The surface this nanobody covers is made of strands and neighboring loops on a DUF2591 domain-containing protein from Betaproteobacteria. It offers exposed backbone, nonpolar patches and charges of both signs. The structures we will discuss are computed, and each verdict rests on a predicted interface score, with no affinity measured.

Here is the target: MKVSELKDELLDYWVAKANGVIEVHVVDAHCLVDHMPWKPSINWSQGGPIIEREGINLGHSLEAGSENCVAYMRSGRNRQKGLTPLVAAMRCYVDFKFGEEVSD

And the starting nanobody: QVQLQESGGGLVQAGGSLRLSCAASGTIFNVLETGWYRQAPGKERELVAGINSDGETYYADSVKGRFTISRDNAKNTVYLQMNSLKPEDTAVYYCAVDIAVPGSPYLFYEYWGQGTQVTVSS

Here is the predicted structure of the unmutated complex.
């Protein structure tokens, strides 16, 4: 599956995997880590620390379209887009750890 | 405001060369990333070559060794030298530039050109 297509609980799942979490589960369209909701793609208290720790750059594309938030690593690599800054940044982080495609 | 203008496209025979230019005008301060992208009919747009603020270059595997990205900071212009062209290189080529905007909630804004057609005949 392309990282650029990850969203919602599947994106959150792969972010947990990128953090090295072993016990991560998707139940009823929710991602759980240690039995607690894990939603870095929509929860700034969970996604923001990843952005800061990894040095993820956030920008905005002036191209016409719906996914205009842009994220990439400081090196300029692992460029990803999203509907929100968190989605773009979390896709960027997953791309950084696993590349442009993931499978489990 | 920043405006990007691509030029240098056209029709060329297989094995030939073209040089694309992307000239940036307007208020241009800190350029972070610059890239060339292409989109063929029925395909998704893909990155062809990029150059970051440190001058590091990177290329798609399909063009590595044939294409060279370069930058002339005095002219605010980025070039794509395309050698050994193949029919598969036929596409509209776009440049995109990330420009830092002080005081913005975003680190940068990504600007796009309108594209230039490259057609490689057999």
């Amino acid at each position: 599956m392309k990282v650029s297509e990850l969203k919602d609980e599947l994106l959150d799942y792969w972010v947990a995997k990128a953090n090295g979490v072993i016990e991560v589960h998707v139940v009823d369209a929710h991602c759980l880590v240690d039995h607690m909701p894990w939603k870095p793609s929509i929860n700034w208290s969970q996604g923001g620390p990843i952005i800061e720790r990894e040095g993820i750059n956030l920008g905005h594309s002036l191209e016409a379209g719906s996914e205009n938030c842009v994220a990439y690593m400081r090196s300029g690599r692992n460029r990803q887009k999203g509907l929100t800054p968190l989605v773009a940044a979390m896709r960027c982080y997953v791309d950084f750890k696993f590349g442009e495609e993931v499978s489990d | 405001q920043v405006q990007l203008q691509e030029s240098g496209g056209g029709l060329v025979q297989a094995g030939g060369s073209l040089r694309l230019s992307c000239a940036a005008s307007g208020t241009i301060f800190n350029v972070l990333e610059t890239g060339w992208y292409r989109q063929a009919p029925g395909k998704e747009r893909e990155l062809v070559a990029g150059i970051n603020s440190d001058g590091e270059t990177y290329y798609a595997d399909s063009v590595k060794g044939r294409f060279t990205i370069s930058r002339d900071n005095a002219k605010n212009t980025v070039y794509l030298q395309m050698n050994s062209l193949k029919p598969e290189d036929t596409a509209v080529y776009y440049c995109a530039v990330d420009i830092a905007v002080p005081g913005s909630p975003y680190l940068f804004y990504e600007y796009w050109g309108q594209g230039t057609q490259v057609t490689v005949s057999s």

Numbering runs sequentially along each chain, without an antibody scheme. At the start, the nanobody's CDR3 pairs with the target strand running from Asn57 to Ser61. CDR1 and CDR2 meet target Tyr72, Ser75 and Gly76, and the framework reaches target Glu63. Every mutation is in the nanobody, and each variant is compared with its parent, the best design so far.

## Variant 1: position 111

We begin in CDR3 with Tyr111 to His, and the score is essentially unchanged. Both rings rest against target Leu62, so the smaller one seems to suffice. The parent stays.

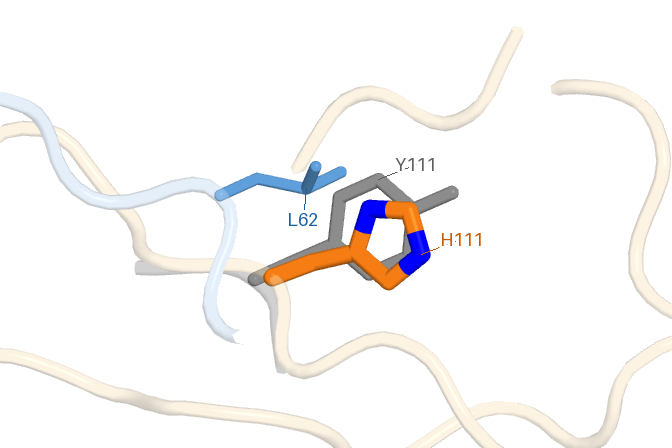
Tyr111 to His beside target Leu62, with the old side chain gray, the new one orange and the target blue. Only one of the repeated predictions is pictured each time, with dashes for its possible hydrogen bonds; the discussion ignores those that don't recur across predictions.

## Variant 2: position 32

Leu32 to Met, in CDR1, is predicted to improve binding. Leucine only grazes target Tyr72, whereas methionine lies against both that ring and target Asn57. Its longer, flexible chain probably reaches surface that branched leucine cannot. This variant becomes the parent.

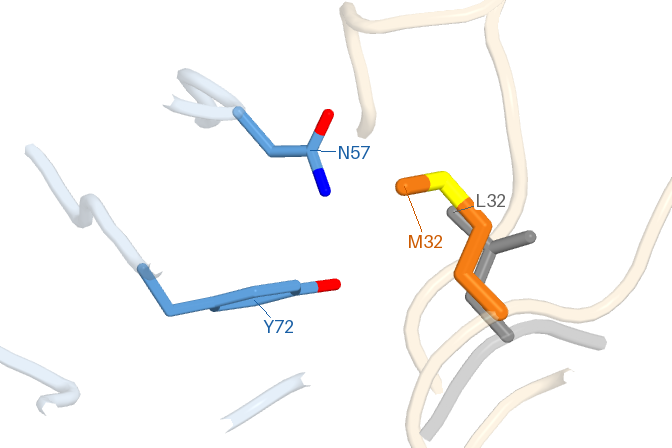
Leu32 to Met with target Asn57 and Tyr72.

## Variant 3: positions 58 and 106

Tyr58 to Arg in CDR2, with Tyr106 to Asn in CDR3, is superior by the score. The contacts do not explain why. Position 106 keeps its backbone hydrogen bond to target Leu58. Position 58 trades a glancing touch on target Gly76 for a positive charge near target Arg77, which also loses its salt bridge to nanobody Glu56. We cannot credit either mutation alone, and both are carried forward.

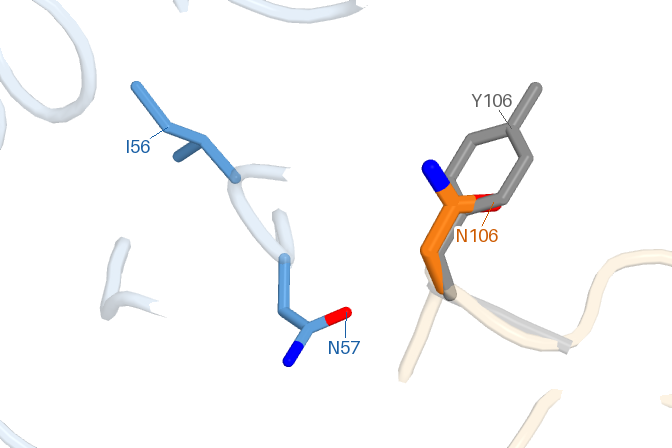
Tyr106 to Asn with target Ile56 and Asn57.

## Variant 4: position 111

Now Tyr111 to His is tried in the new parent, and the calculation shows no real preference. Histidine again takes over tyrosine's contact with target Leu62, suggesting that the hydroxyl matters little. Tyrosine stays.

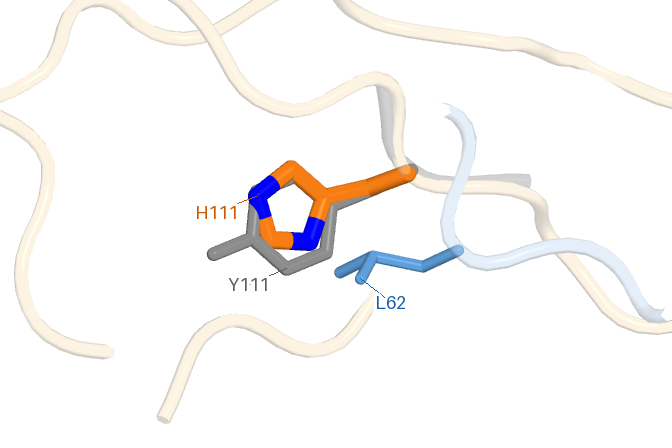
Tyr111 to His next to target Leu62.

## Variant 5: positions 31, 106 and 110

With Val31 to Ile, Asn106 to Thr and Glu110 to Gln, the modelled interaction gets much weaker. CDR1 position 31 has no lasting contact either way, and position 106 keeps its backbone bond. In CDR3, Gln110 preserves the hydrogen bonds to target His60, Ser61 and Leu62, but being neutral it gives up the salt bridge to target Arg79.

Nanobody Glu33 picks up that arginine, while Met32 and Tyr109 lose some packing. The missing charge is a plausible cause, though it is not isolated here. We keep the parent.

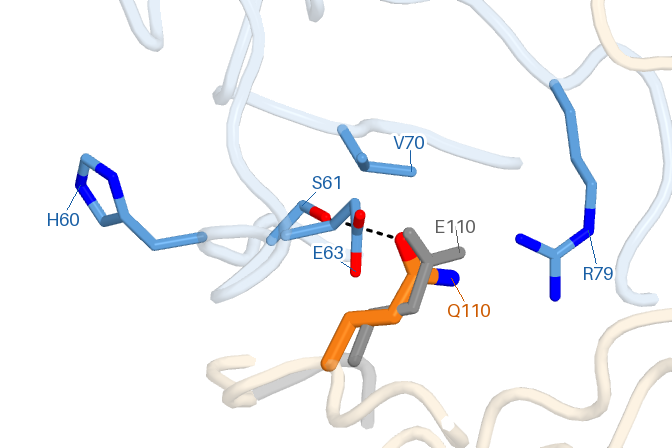
Glu110 to Gln among target His60, Ser61, Glu63, Val70 and Arg79.

## Variant 6: positions 29, 34 and 56

Phe29 to Ser and Thr34 to Met in CDR1, plus Glu56 to Asp in CDR2, give a variant expected to be a stronger binder. Positions 29 and 34 make no persistent target contact, before or after. Asp56 just brushes target Arg77, where glutamate had no stable contact. That is too little to explain the gain, and an indirect effect on loop shape is only a guess. All three mutations pass into the new parent.

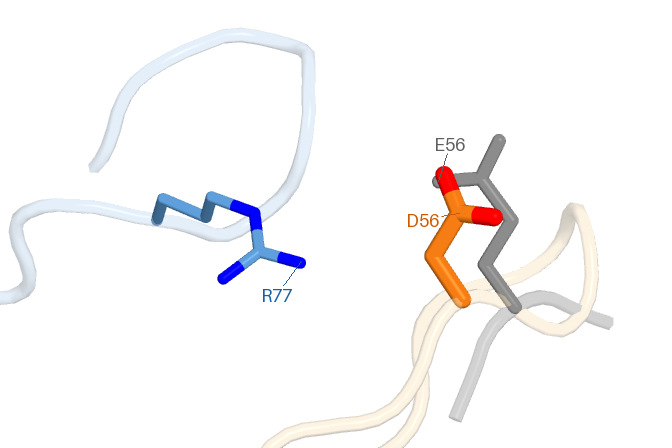
Glu56 to Asp near target Arg77.

## Variant 7: positions 33 and 108

Glu33 to Asp in CDR1, combined with Phe108 to Tyr in CDR3, is strongly disfavored by the calculation. The shorter Asp33 leaves target Gly76 and forms a salt bridge with target Arg79.

Phe108 sits against target Asn57, Leu58, Gly59, Val70 and Tyr72. Tyrosine keeps most of this, but swaps the packing on Val70 for a hydrogen bond to its backbone. Nanobody Met32 also slips off target Tyr72. The new polar bonds may not repay the disturbed packing, and the parent stands.

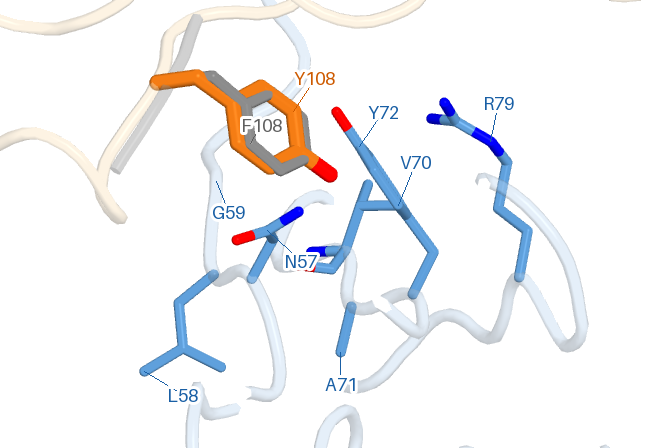
Phe108 to Tyr with target Asn57, Gly59, Val70, Tyr72 and Arg79.

## Variant 8: position 108

Phe108 to Asp is predicted to impair binding severely. The model cannot place this variant reliably, so we reason from the parent, which we keep. A short, charged side chain would leave the ring's space against target Val70 and Tyr72 unfilled, and shedding its water there would probably be costly.

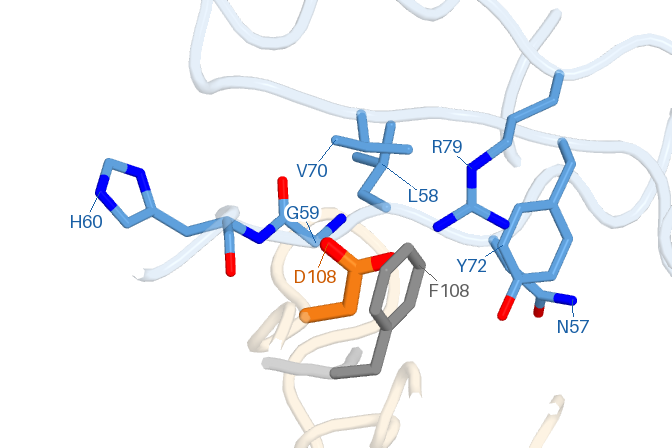
Phe108 to Asp, overlaid on the parent's pose, with target Gly59, Val70 and Tyr72.

## Variant 9: position 109

Next door in CDR3, Tyr109 to Ala is far inferior by the score and is dropped. No trustworthy complex emerges. In the parent, tyrosine covers target His60 and Leu62, which a methyl group could hardly do. This suggests that side-chain packing has to support the backbone pairing.

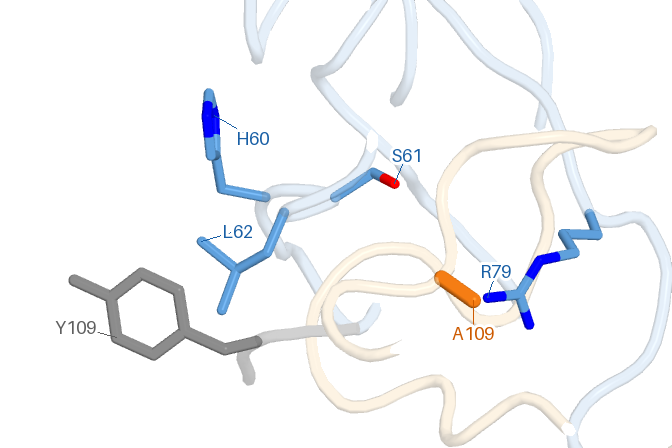
Tyr109 to Ala, laid onto the parent's pose, with target His60, Ser61 and Leu62.

## Variant 10: positions 106, 108 and 110

Asn106 to His, Phe108 to Arg and Glu110 to Asn make the modelled interaction far weaker. The binding geometry becomes uncertain. Arginine would put a positive charge where the phenyl ring sat, and asparagine cannot form a salt bridge with target Arg79. Either could hurt, and the histidine's part is unknown. None is kept.

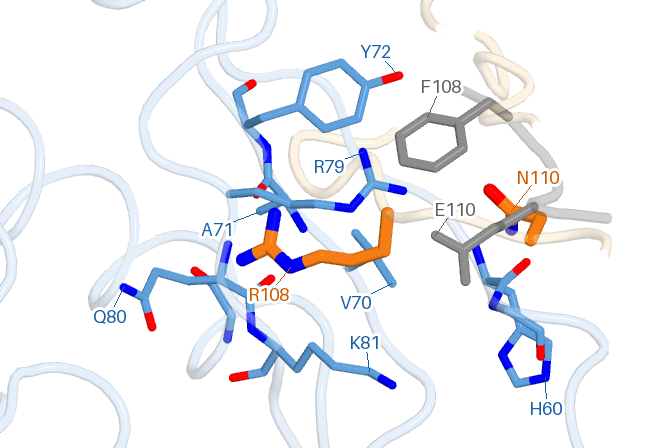
Phe108 to Arg and Glu110 to Asn, superimposed on the parent's pose, with target His60, Val70, Tyr72 and Arg79.

## Variant 11: position 110

With Glu110 to Tyr alone, we expect a much weaker binder. The ring finds new packing on target Gly59, His60, Asn68 and Val70, and a hydrogen bond to the Asn68 backbone. But the salt bridge to target Arg79 goes, along with hydrogen bonds to target Ser61 and Leu62.

The losses spread: nanobody Arg45 parts from target Glu63, Tyr111 from Leu62, and Trp112 loses its hydrogen bond to Ser61. The bulky ring seems to unseat this end of the interface, so glutamate stays.

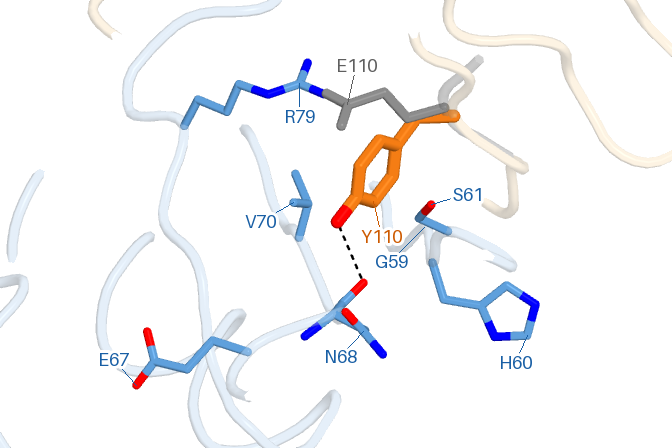
Glu110 to Tyr among target Gly59, His60, Ser61, Asn68, Val70 and Arg79.

## Variant 12: positions 57, 106 and 108

The calculation heavily disfavors Thr57 to Gln, Asn106 to Gln and Phe108 to Leu. It gives no dependable placement, and the parent remains. There, CDR2's Thr57 only skims target Arg77, and Asn106 binds through its backbone. That makes Leu108, nonpolar but lacking a flat ring, the likeliest suspect, though it is not tested alone.

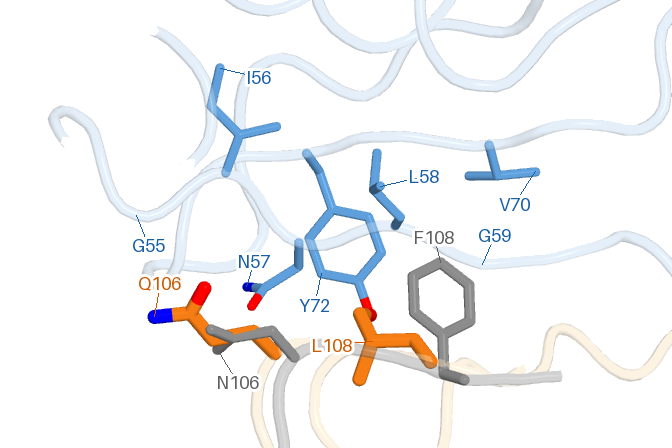
Phe108 to Leu and Asn106 to Gln with target Asn57, Leu58, Gly59, Val70 and Tyr72.

## Variant 13: positions 33, 52 and 110

Glu33 to Asp, Asn52 to Glu and Glu110 to Asp are together predicted to impair binding greatly. The arrangement of the complex is left unresolved. Both glutamates are shortened, which may put target Gly76 and Arg79 beyond their respective reach. CDR2's Asn52, which hydrogen-bonds to the backbone of target Ser75, becomes an acid. We cannot separate these effects, and the variant is set aside.

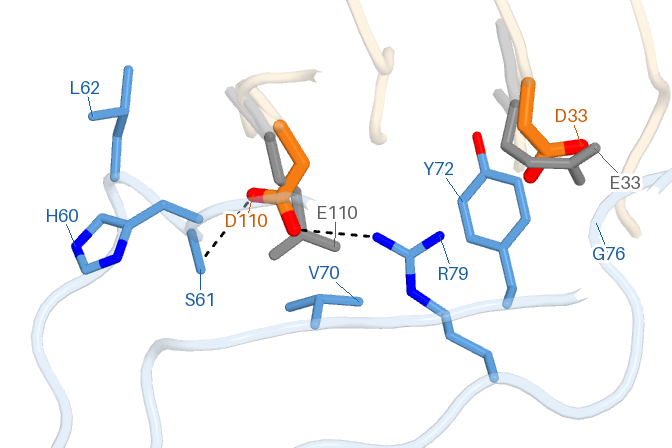
Glu110 to Asp and Glu33 to Asp with target Ser61, Tyr72, Gly76 and Arg79.

## Variant 14: position 52

Asn52 to Phe is inferior by the score. The hydrogen bond to target Ser75 gives way to ring packing on Ser75 and Tyr72. Nanobody Glu33 leaves target Tyr72 and Gly76 for Arg79, and nanobody Arg58 loses a hydrogen bond to the Gly76 backbone. The ring probably crowds its neighbors at this loop, so we retain asparagine.

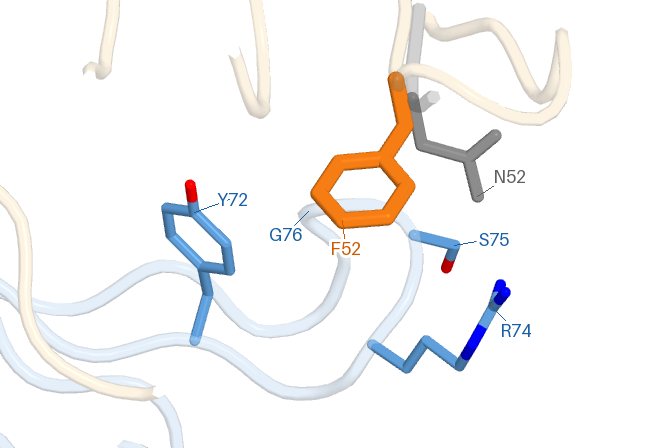
Asn52 to Phe with target Tyr72, Arg74, Ser75 and Gly76.

## Variant 15: position 108

Phe108 to Tyr, now on its own, is expected to be a far weaker binder. This time the model settles on no convincing complex. The only difference is a hydroxyl, so the site by target Val70 appears to leave little room for extra length or polarity. This mutation could by itself account for variant 7. Phenylalanine stays.

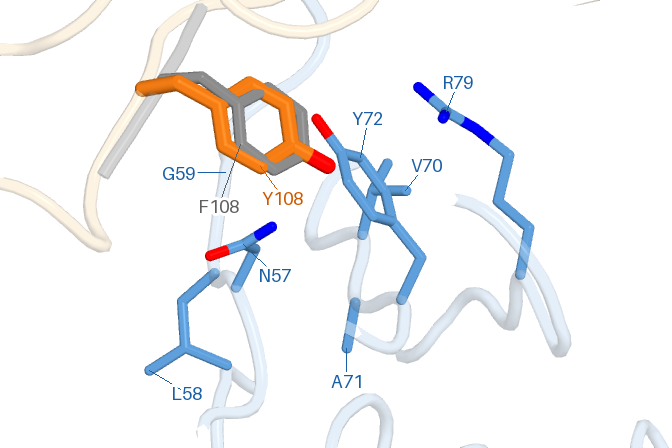
Phe108 to Tyr beside target Gly59, Val70, Ala71 and Tyr72.

## Variant 16: position 110

When Glu110 to Asp is the sole mutation, the modelled interaction weakens sharply. No reliable binding mode is found, and the parent holds. The charge is the same, so reach is the likely issue. With its backbone paired to target His60 and Leu62, this residue may need glutamate's extra methylene to engage target Arg79 and Ser61.

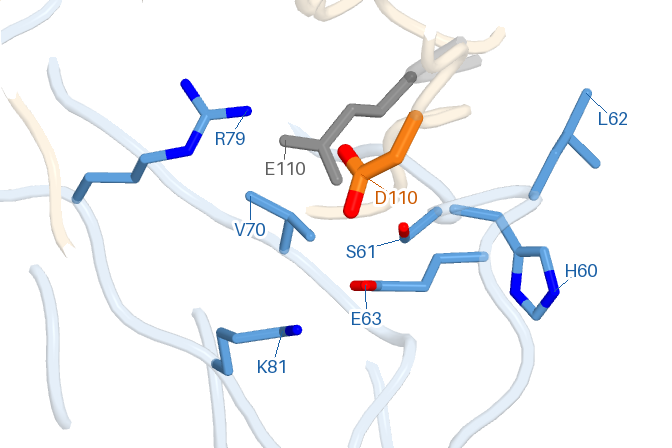
Glu110 to Asp, placed on the parent's pose, with target His60, Ser61, Leu62 and Arg79.

## Variant 17: positions 106 and 108

Asn106 to Gln with Phe108 to Tyr is markedly inferior by the score. Its position on the target is uncertain. Tyr108 alone already does this, so we learn little about glutamine, except that it offers no rescue. Neither mutation is adopted.

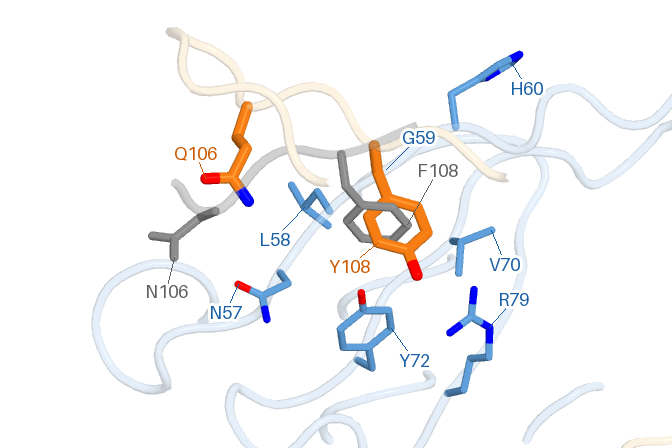
Phe108 to Tyr and Asn106 to Gln, overlaid on the parent's pose, with target Asn57, Leu58, Val70 and Tyr72.

## Variant 18: positions 33, 106 and 108

Glu33 to Ile, Asn106 to Val and Phe108 to Met are strongly disfavored as a set. No credible complex is predicted. All the new side chains are nonpolar, but methionine may lack the shape to replace the ring against target Gly59 and Tyr72. The mutations at 33 and 106 could also contribute. The parent is unchanged.

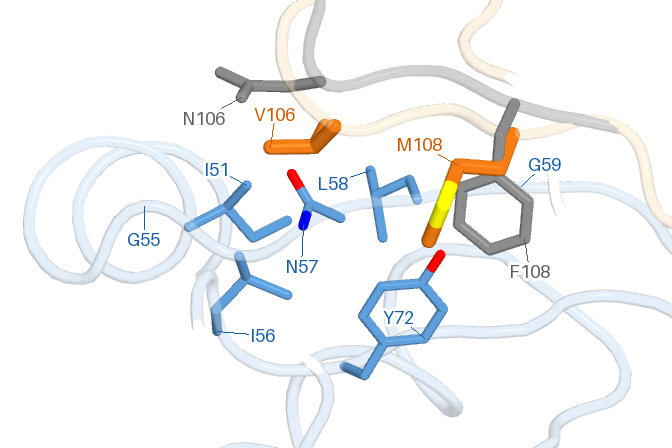
Phe108 to Met and Asn106 to Val, laid onto the parent's pose, with target Asn57, Leu58, Gly59 and Tyr72.

## Variant 19: position 98

Asp98 to Glu, in CDR3, is predicted to impair binding drastically. The model loses confidence in the placement. In the parent, aspartate touches and hydrogen-bonds to target Tyr72 while forming a salt bridge with target Arg79. A longer chain probably carries the carboxylate past the spot where it can serve both, so aspartate stays.

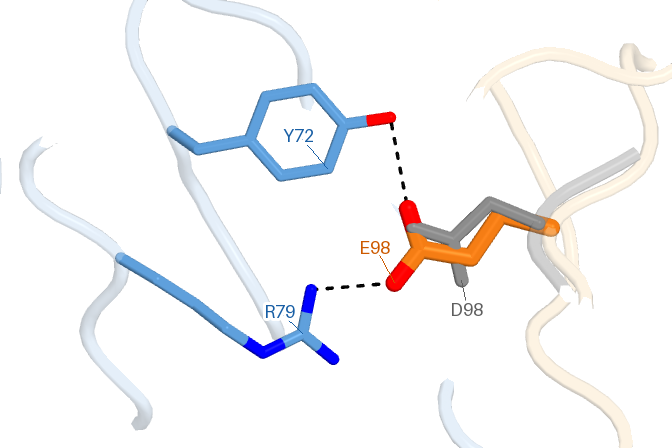
Asp98 to Glu with target Tyr72 and Arg79.

## What the target wants

The best design is variant 6, which carries Ser29, Met32, Met34, Asp56, Arg58 and Asn106. It is far superior to the start by the score, and its interface is predicted with confidence.

Its sequence is: QVQLQESGGGLVQAGGSLRLSCAASGTISNVMEMGWYRQAPGKERELVAGINSDGDTRYADSVKGRFTISRDNAKNTVYLQMNSLKPEDTAVYYCAVDIAVPGSPNLFYEYWGQGTQVTVSS

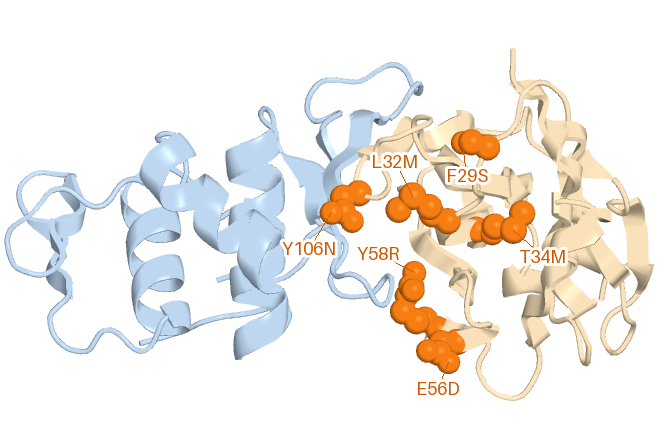
The whole final complex, with the target pale blue, the nanobody pale orange and the side chains that differ from the start as orange spheres.

The predictions favor a CDR3 whose backbone pairs with target Leu58, His60 and Leu62, supported by closely fitted side chains. They want phenylalanine at nanobody position 108, against target Val70 and Tyr72, and a large side chain such as tyrosine at 109. They favor acids of particular lengths for target Arg79: aspartate at nanobody position 98 and glutamate at 110.

Around that core, the calculation prefers methionine at 32 for packing on target Asn57 and Tyr72, and a small hydrogen-bonding asparagine at 52 for the Ser75 loop. Position 111 accepts tyrosine or histidine. The other retained mutations were favored only in groups, so their individual worth is unknown.

The predictions argue against adding a hydroxyl or charge at 108, trimming 109 to alanine, changing the length of the acid at 98 or 110, and putting a bulky ring at 52 or 110, even where it makes new contacts.